# Designing a minibinder for bleomycin resistance protein

This site on the bacterial bleomycin resistance protein mixes aromatic and aliphatic side chains with charged and polar groups, spread over strands and loops. A binder must cover the greasy surfaces while compensating any polar groups it strips of water.

Target sequence: MTLTQLTPMLNVSNLEASLAFYETALNFKLVSPRDALKEWRWGTIRSGNAELMLSETGTDLNLARDINPNQDTRWPTVFYFYLDDVESLYQHLIKNGYQGTPLETTFYGMREFSIQDPDGHMLTFGQDAG

Starting 89-residue binder: QNFPPLSFNKSEKKLLKATQKLMKKIYEKQLAKVSKKYADGSDAEKEKKEKRSAKRKARSLDMKLKLFLLQNGANGLTAEELARLLQRQ

This is the structural model for those sequences.
């Protein structure tokens, strides 16, 4: 038997802010019912084959480390995205005022850059340099 | 819309670059070792797989380096100390 899909659930502090970020910066689309945003403080977003759930947590909970593993950990989780045009995504982000690590060719042959979402989740985007 | 930037100060950039140079040397040595192992074309598919594995390891270490510096700063470490720390996982 083979697993068919992974859909991480990210806990976020402000659902509307996170949705705006993923839609505007990364071209995700909301694919769950919009009514669920208000009623459940939850939604599913997709960009191509990449799918995430966003779930709004309350205020500062004792679960902050479990919600955002980068907050207090030596080896944080990274969401690494492969894409077919990392240059265009990078220029789009700069044009829209987002800032992360510079797009560069790594010593292992990737064109890569990283950003954080509004809650500090680490997102890296990479394409083979050829 | 603005979100907090991922950025390094001058000392962090210097340590980042110095550590990446050491990691590049290790990566290139591993690639050369794989190429020597399969020098006569004895198994091109295994060679490609082992080089891909070396690339994935190098990428993992580089990501750990960047995250370490964002969380901890340069804080007096040398590139050799940091490379050794990240390699020991």
């Amino acid at each position: 038997m083979t697993l068919t899909q992974l859909t991480p659930m990210l806990n976020v502090s402000n659902l509307e802010a996170s949705l705006a970020f993923y839609e505007t910066a990364l071209n995700f689309k909301l694919v769950s019912p919009r009514d669920a945003l208000k009623e459940w403080r939850w939604g599913t977003i997709r960009s191509g084959n990449a799918e995430l759930m966003l779930s709004e947590t309350g205020t500062d909970l004792n679960l902050a480390r479990d919600i955002n593993p980068n907050q207090d950990t030596r080896w944080p989780t990274v969401f690494y995205f492969y894409l077919d045009d990392v240059e265009s995504l990078y220029q789009h982000l700069i044009k829209n005022g987002y800032q992360g690590t510079p797009l560069e060719t790594t010593f292992y042959g990737m064109r890569e850059f990283s950003i954080q979402d509004p809650d500090g989740h680490m997102l890296t985007f990479g394409q083979d340099a050829g | 819309q603005n979100f907090p930037p991922l950025s390094f100060n001058k000392s962090e950039k210097k340590l980042l670059k110095a550590t990446q140079k050491l990691m590049k040397k290790i990566y290139e040595k591993q690639l050369a070792k794989v190429s020597k192992k399969y020098a006569d074309g004895s198994d091109a598919e295994k060679e490609k797989k082992e080089k891909r594995s070396a690339k994935r390891k190098a990428r993992s270490l580089d990501m750990k380096l960047k995250l370490f510096l964002l969380q901890n700063g340069a804080n007096g470490l040398t590139a050799e100390e940091l490379a050794r720390l990240l390699q020991r996982q």

All structures and binding effects here come from computation, and none has been measured. Each mutant is made from and compared with the template, the best design so far. Substitutions are always in the binder.

## Leu6 to Lys, Gln20 to Ala

Does this pair improve binding, or is it a liability?

Prediction: It's a major liability. Leu6, in the binder's opening loop, rests against target Gly100, Thr101 and Ser114 through Gln116, while binder Gln20 meets target Phe107. Lysine may be costly to bury and alanine may fall short, but the mutant has no reliable pose to check.

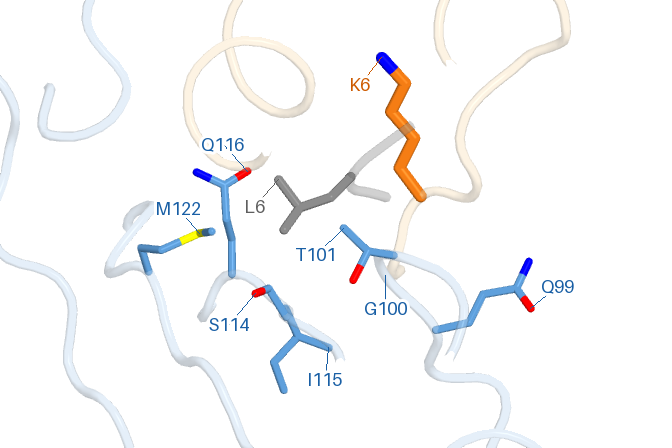
Leu6 to Lys near target Thr101 and Ile115, with the old side chain gray, the new orange and target residues blue. Each close-up shows one of several predicted models, with close polar atoms joined by dashes; only those that persist from model to model count as bonds in the text.

## Lys64 to Arg, Gln71 to Arg

Does this mutant bind less or more avidly than the template?

Prediction: About equally avidly, so the template stays. In helix 2, Arg64 lies against target Trp75 as lysine does. Binder Gln71 only grazes target Thr73, Arg74 and Pro76, and its replacement finds no lasting partner, so little appears lost.

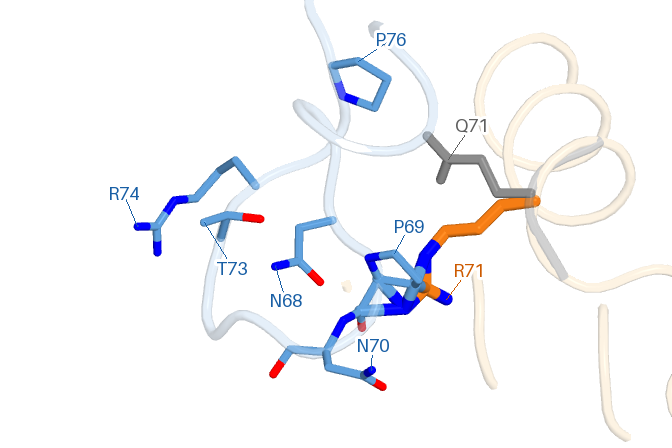
Gln71 to Arg near target Thr73, Arg74 and Pro76.

## Phe3 to Gln, Tyr27 to Phe, Ala58 to Val

Should this mutant be considered a downgrade?

Prediction: Yes, a downgrade. Binder Phe3 contacts target Phe21, Tyr98 and Pro118, while Tyr27 and Ala58 meet target Phe107 and Tyr108. Losing a ring or hydroxyl, or crowding position 58, could matter, though the new placement is uncertain.

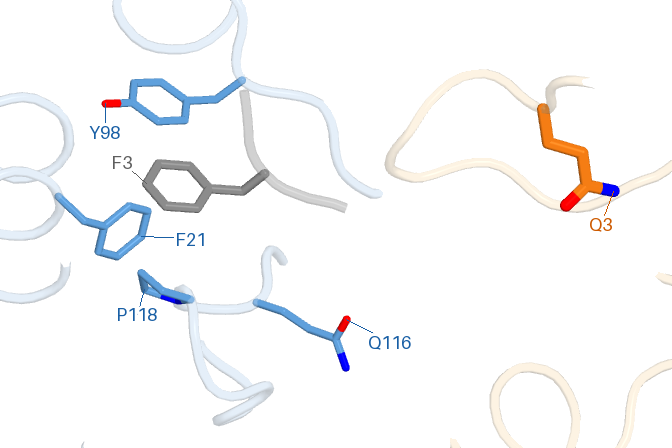
Phe3 to Gln, overlaid on the template's pose, near target Phe21, Tyr98 and Pro118.

## Pro4 to Val, Asp62 to Ser, Met63 to Arg

After these substitutions, is binding less or more avid?

Prediction: Far less avid, it seems. Binder Asp62 hydrogen-bonds to target Tyr108, while Pro4 and Met63 merely brush target Gln116 and Val78, respectively. Arginine's charge may suit that valine poorly, but no dependable pose identifies the cause.

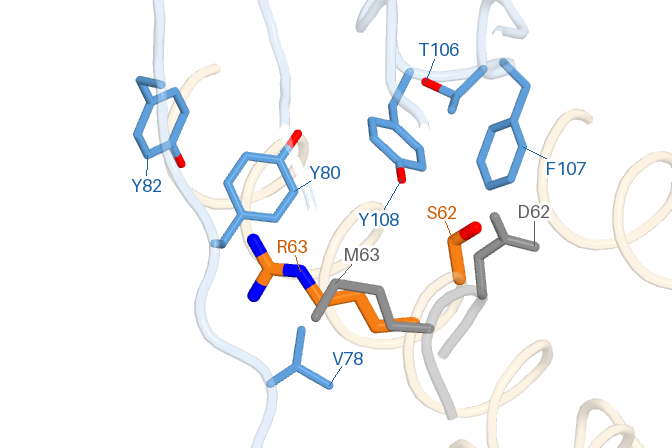
Asp62 to Ser and Met63 to Arg near target Val78, Tyr80 and Tyr108.

## Phe3 to Trp, Leu6 to Ser, Arg59 to Met

Is this mutant going to bind worse?

Prediction: Yes, far worse. It enlarges the ring beside target Tyr98, shrinks the side chain against target Ile115, and removes the group that hydrogen-bonds to target Tyr82. Its position is unresolved, and these effects cannot be separated.

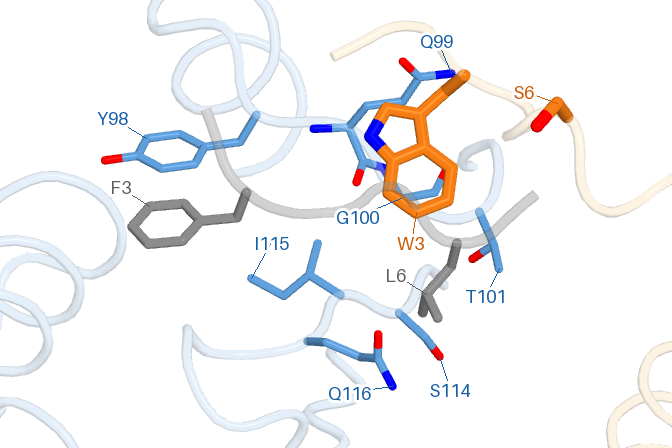
Phe3 to Trp and Leu6 to Ser, overlaid on the template's pose, near target Tyr98 and Ile115.

## Arg59 to Glu, Asp62 to Glu, Leu67 to Phe

Does this combination improve binding, or is it a liability?

Prediction: It's a liability. Binder Asp62 already sits near the like charge of target Glu112, and another acid at 59 may add repulsion. Phenylalanine may also crowd Leu67's place against target Pro76, Val78 and Met122. No trustworthy pose tests either idea.

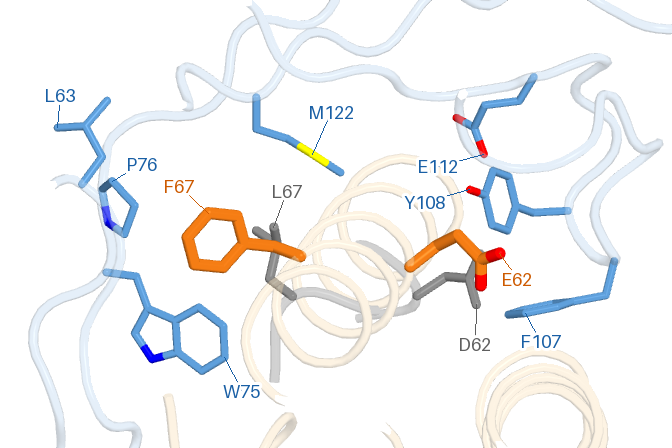
Leu67 to Phe and Asp62 to Glu near target Pro76, Glu112 and Met122.

## Ser7 to Val, Leu85 to Tyr

Does this mutant bind less or more avidly than the template?

Prediction: More avidly. Neither original residue has a steady partner, whereas Val7 meets target Gln99 and Tyr85, in helix 3, lies against target Trp75. Binder Leu6 also gains a backbone hydrogen bond with target Thr101. Added packing at either end may explain the gain, and both substitutions enter the template.

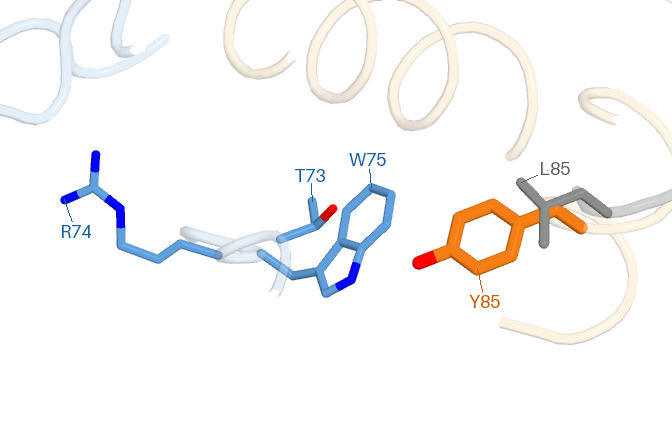
Leu85 to Tyr near target Trp75.

## Asp62 to Thr, Leu70 to Gln, Ala74 to Val

Should this mutant be considered a downgrade?

Prediction: No, an upgrade. Thr62 gives up the hydrogen bond to target Tyr108 but stays against its ring, and the like charge near target Glu112 disappears. Where Leu70 simply touches target Gln116, glutamine hydrogen-bonds to it and to the target's Gly120 backbone. Val74, like alanine, has no steady contact. Reduced repulsion and new polar pairing may both help, and all three substitutions carry forward.

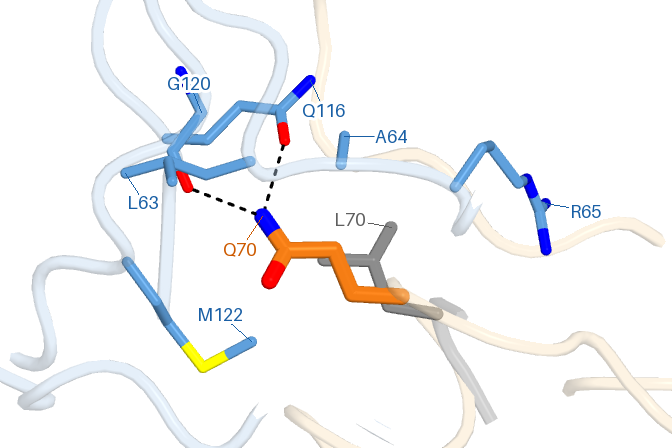
Leu70 to Gln near target Gln116, Gly120 and Met122.

## Glu12 to Tyr, Lys66 to Glu, Gln71 to Met

After these substitutions, is binding less or more avid?

Prediction: Much less avid, it seems. In the current template, Glu12 forms a salt bridge with target Arg65, Lys66 hydrogen-bonds to target Ser114, and Gln71 to the target backbone at Leu63 and Arg74. Disrupting these links is a plausible cause, although the mutant cannot be placed reliably.

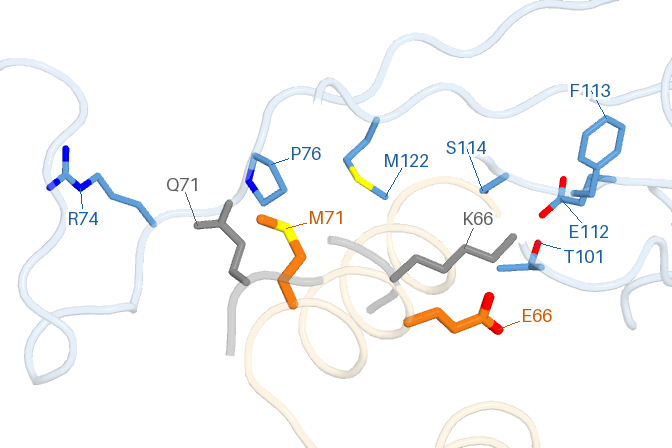
Gln71 to Met and Lys66 to Glu near target Arg74, Glu112 and Ser114.

## Phe8 to Tyr, Leu67 to Ile, Leu86 to Pro

Is this mutant going to bind worse?

Prediction: Yes, much worse. Binder Phe8 touches target Thr101, and both leucines touch target Trp75. Proline may disturb helix 3 and isoleucine's branching may fit poorly, but the resulting arrangement is uncertain.

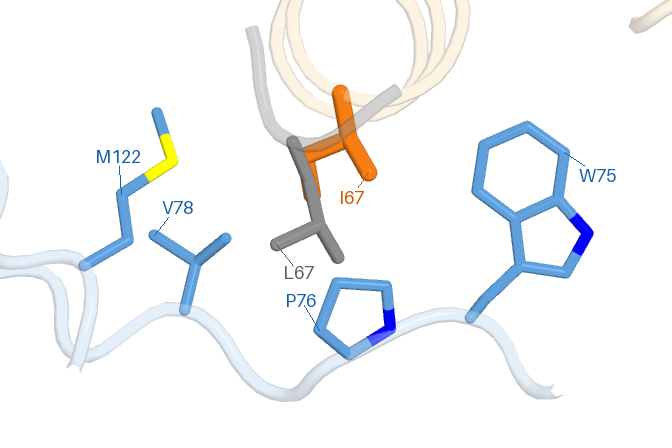
Leu67 to Ile near target Trp75, Pro76, Val78 and Met122.

## Leu67 to Ala, Gln71 to Phe, Tyr85 to Phe

Does this combination improve binding, or is it a liability?

Prediction: It's a severe liability. Ala67 retains target Pro76 but loses Trp75, Val78 and Met122. Phe71 trades hydrogen bonds to the target backbone for packing, while Phe85 still meets target Trp75. The losses suggest position 67 or 71 as the cause.

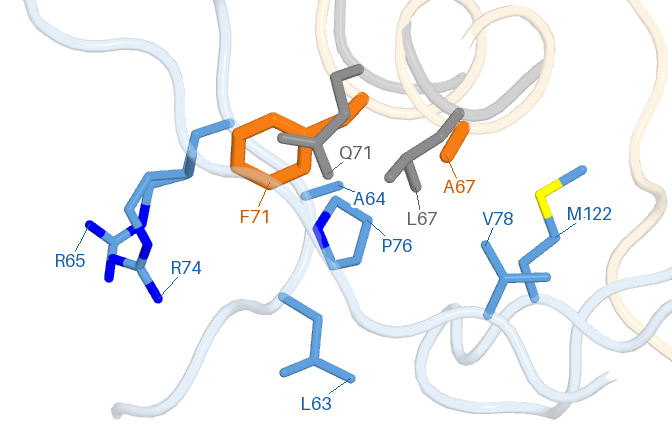
Gln71 to Phe and Leu67 to Ala near target Leu63, Arg74 and Pro76.

## Tyr27 to Met, Arg59 to Lys, Leu69 to Ala

Does this mutant bind less or more avidly than the template?

Prediction: Far less avidly. Binder Tyr27 covers target Phe107 and Tyr108, Arg59 meets target Tyr80, Tyr82 and Tyr108, and Leu69's backbone hydrogen-bonds to target Arg65. Losing the ring at 27 may hurt, but without a credible pose the cause stays open.

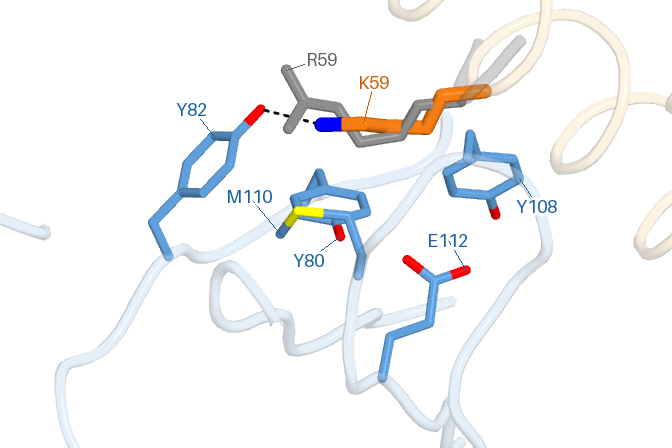
Arg59 to Lys near target Tyr80, Tyr82 and Tyr108.

## Ala58 to Leu, Leu67 to Thr, Gln71 to Glu

Should this mutant be considered a downgrade?

Prediction: Yes, a steep one. Leucine may crowd target Phe107 and Tyr108, threonine offers less nonpolar surface to target Val78 and Met122, and glutamate cannot donate glutamine's hydrogen bonds. These are inferences, since the mutant's placement is unclear.

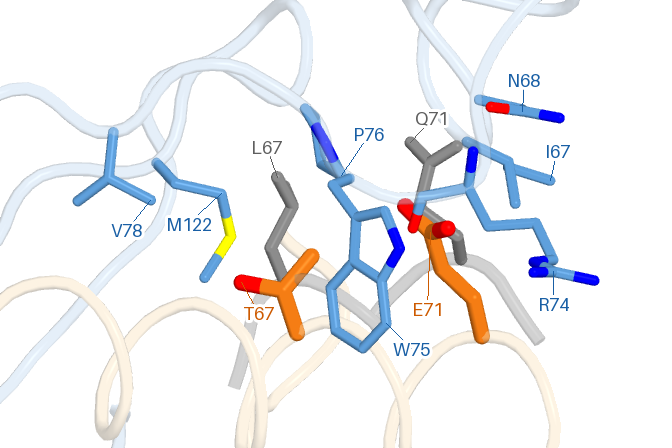
Gln71 to Glu and Leu67 to Thr near target Arg74, Val78 and Met122.

## Phe3 to Leu, Leu6 to Ile, Phe8 to Leu

After these substitutions, is binding less or more avid?

Prediction: Far less avid, it seems. Leu3 keeps target Pro118 but loses Phe21 and Tyr98. Ile6 no longer rests against target Thr101, Ser114 or Met122, while Leu8 still reaches Thr101. Hydrophobicity alone appears insufficient in this loop; shape probably matters too.

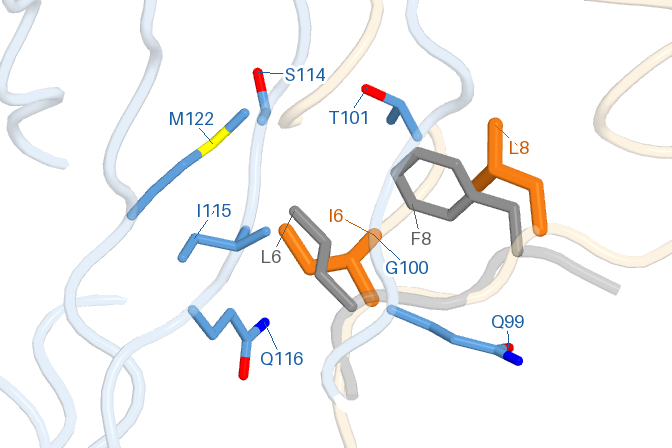
Leu6 to Ile and Phe8 to Leu near target Thr101, Ser114 and Ile115.

## Glu12 to Asp, Met63 to Phe

Is this mutant going to bind worse?

Prediction: Yes, far worse. Aspartate may be too short to bridge to target Arg65, and a rigid ring may not fit where flexible Met63 now meets target Val78 and Tyr80. No reliable structure distinguishes these possibilities.

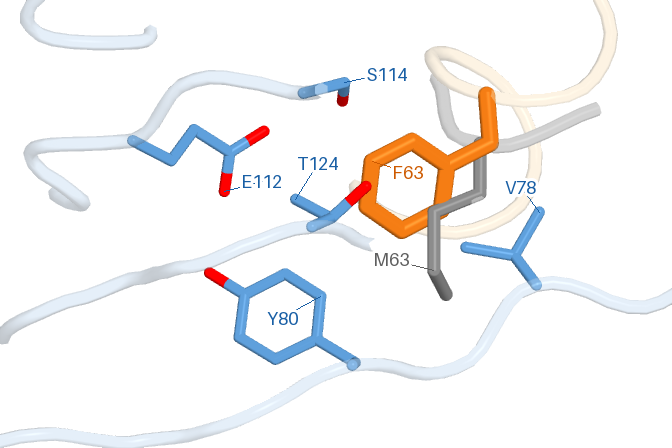
Met63 to Phe near target Val78 and Tyr80.

## Pro4 to Gly, Leu6 to Gly, Lys66 to Arg

Does this combination improve binding, or is it a liability?

Prediction: It's a major liability. Position 4 still skims target Gln116, but Gly6 loses nearly all of leucine's contacts and the binder shifts. Arg66 pairs with target Glu112 in place of lysine's contacts with Ser114 and Met122. A looser, poorly anchored loop may outweigh that salt bridge.

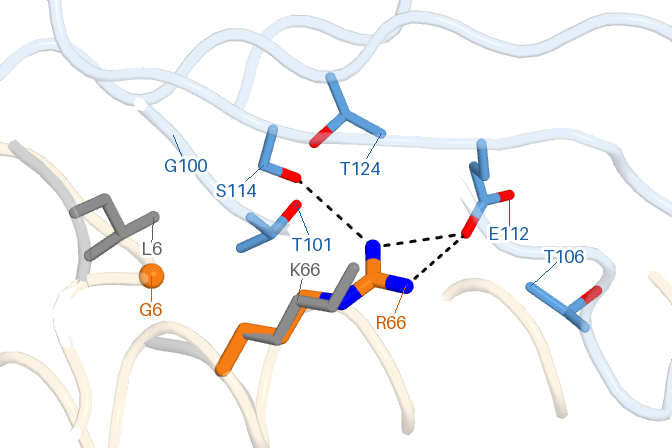
Leu6 to Gly and Lys66 to Arg near target Thr101 and Glu112, with the template overlaid on the new pose.

## Glu12 to Asp, Gln71 to Val, Gln89 to Tyr

Does this mutant bind less or more avidly than the template?

Prediction: Much less avidly. The acid facing target Arg65 is shorter, valine lacks Gln71's hydrogen-bonding amide, and a bulky ring replaces Gln89 beside target Trp75. Any could contribute, and the new contacts are unresolved.

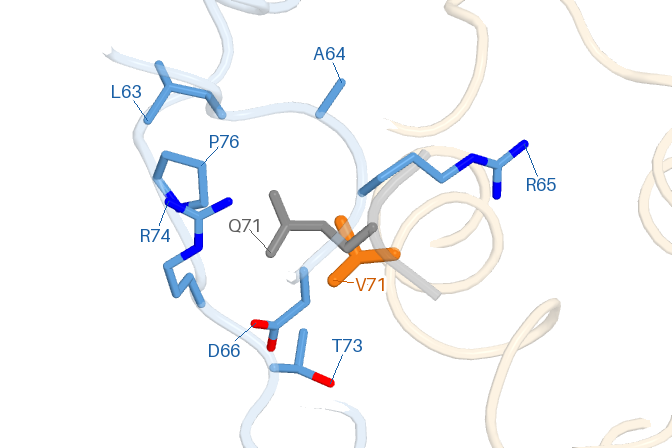
Gln71 to Val, overlaid on the template's pose, near target Leu63 and Arg74.

## Lys17 to Arg, Arg59 to Met, Phe68 to Tyr

Should this mutant be considered a downgrade?

Prediction: No, an upgrade. Arg17 preserves the salt bridge to target Glu104, and Tyr68 the contact with target Trp75. Met59 loses target Tyr82 but stays against Tyr80 and Tyr108, rings that plausibly suit its nonpolar chain. Binder Lys66 gains a salt bridge with target Glu112.

All three carry forward, with none credited alone. Met59 also occurs in the poorly faring mutant with Trp3 and Ser6, which suggests that the loop substitutions cause that decline.

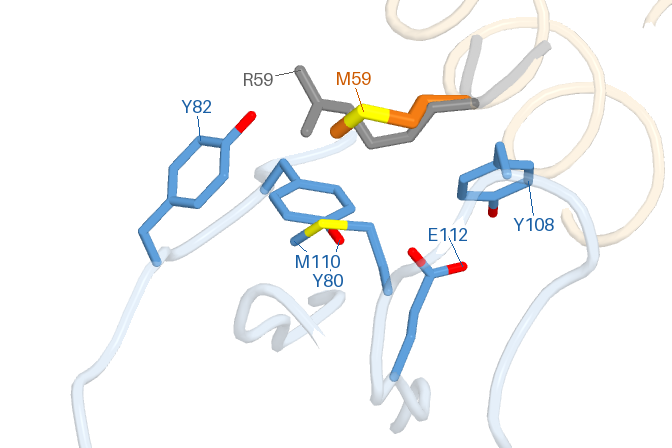
Arg59 to Met near target Tyr80, Tyr82 and Tyr108.

## What this target wants from a binder

The best design combines Val7, Arg17, Met59, Thr62, Tyr68, Gln70, Val74 and Tyr85. It has a confidently modelled interface and is predicted to bind far better than the start.

Final sequence: QNFPPLVFNKSEKKLLRATQKLMKKIYEKQLAKVSKKYADGSDAEKEKKEKRSAKRKAMSLTMKLKLYLQQNGVNGLTAEELARYLQRQ

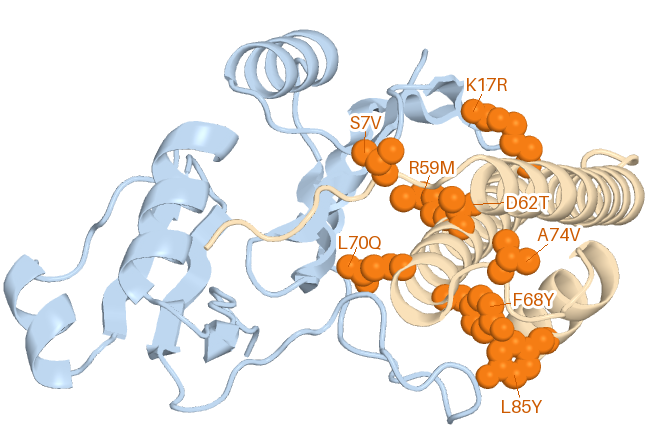
The final complex, with the target pale blue, the binder pale orange and side chains changed from the start as orange spheres.

The predictions favor well-fitted nonpolar side chains: Phe3 by target Pro118, Leu6 against the target strand around Ile115, Met63 by target Val78 and Tyr80, and Leu67 among target Pro76, Val78 and Met122. They also favor covering the target's rings, with binder Tyr27 and a small Ala58 at Phe107 and Tyr108, Met59 at Tyr80, and Tyr68, Tyr85 and Leu86 around Trp75.

Polar partners complete the modelled interface. Binder Glu12, Arg17, Lys55 and Lys66 complement target Arg65, Glu104, Asp128 and Glu112, respectively. Binder position 62 is uncharged, and glutamines at 70 and 71 hydrogen-bond to the target backbone.

Because the substitutions come in groups, single-position rules remain tentative. The predictions argue against shrinking or reshaping binder Leu6 and Leu67, removing the ring at 3, shortening Glu12, giving up Gln71's hydrogen bonds once they form, or placing acids near target Glu112.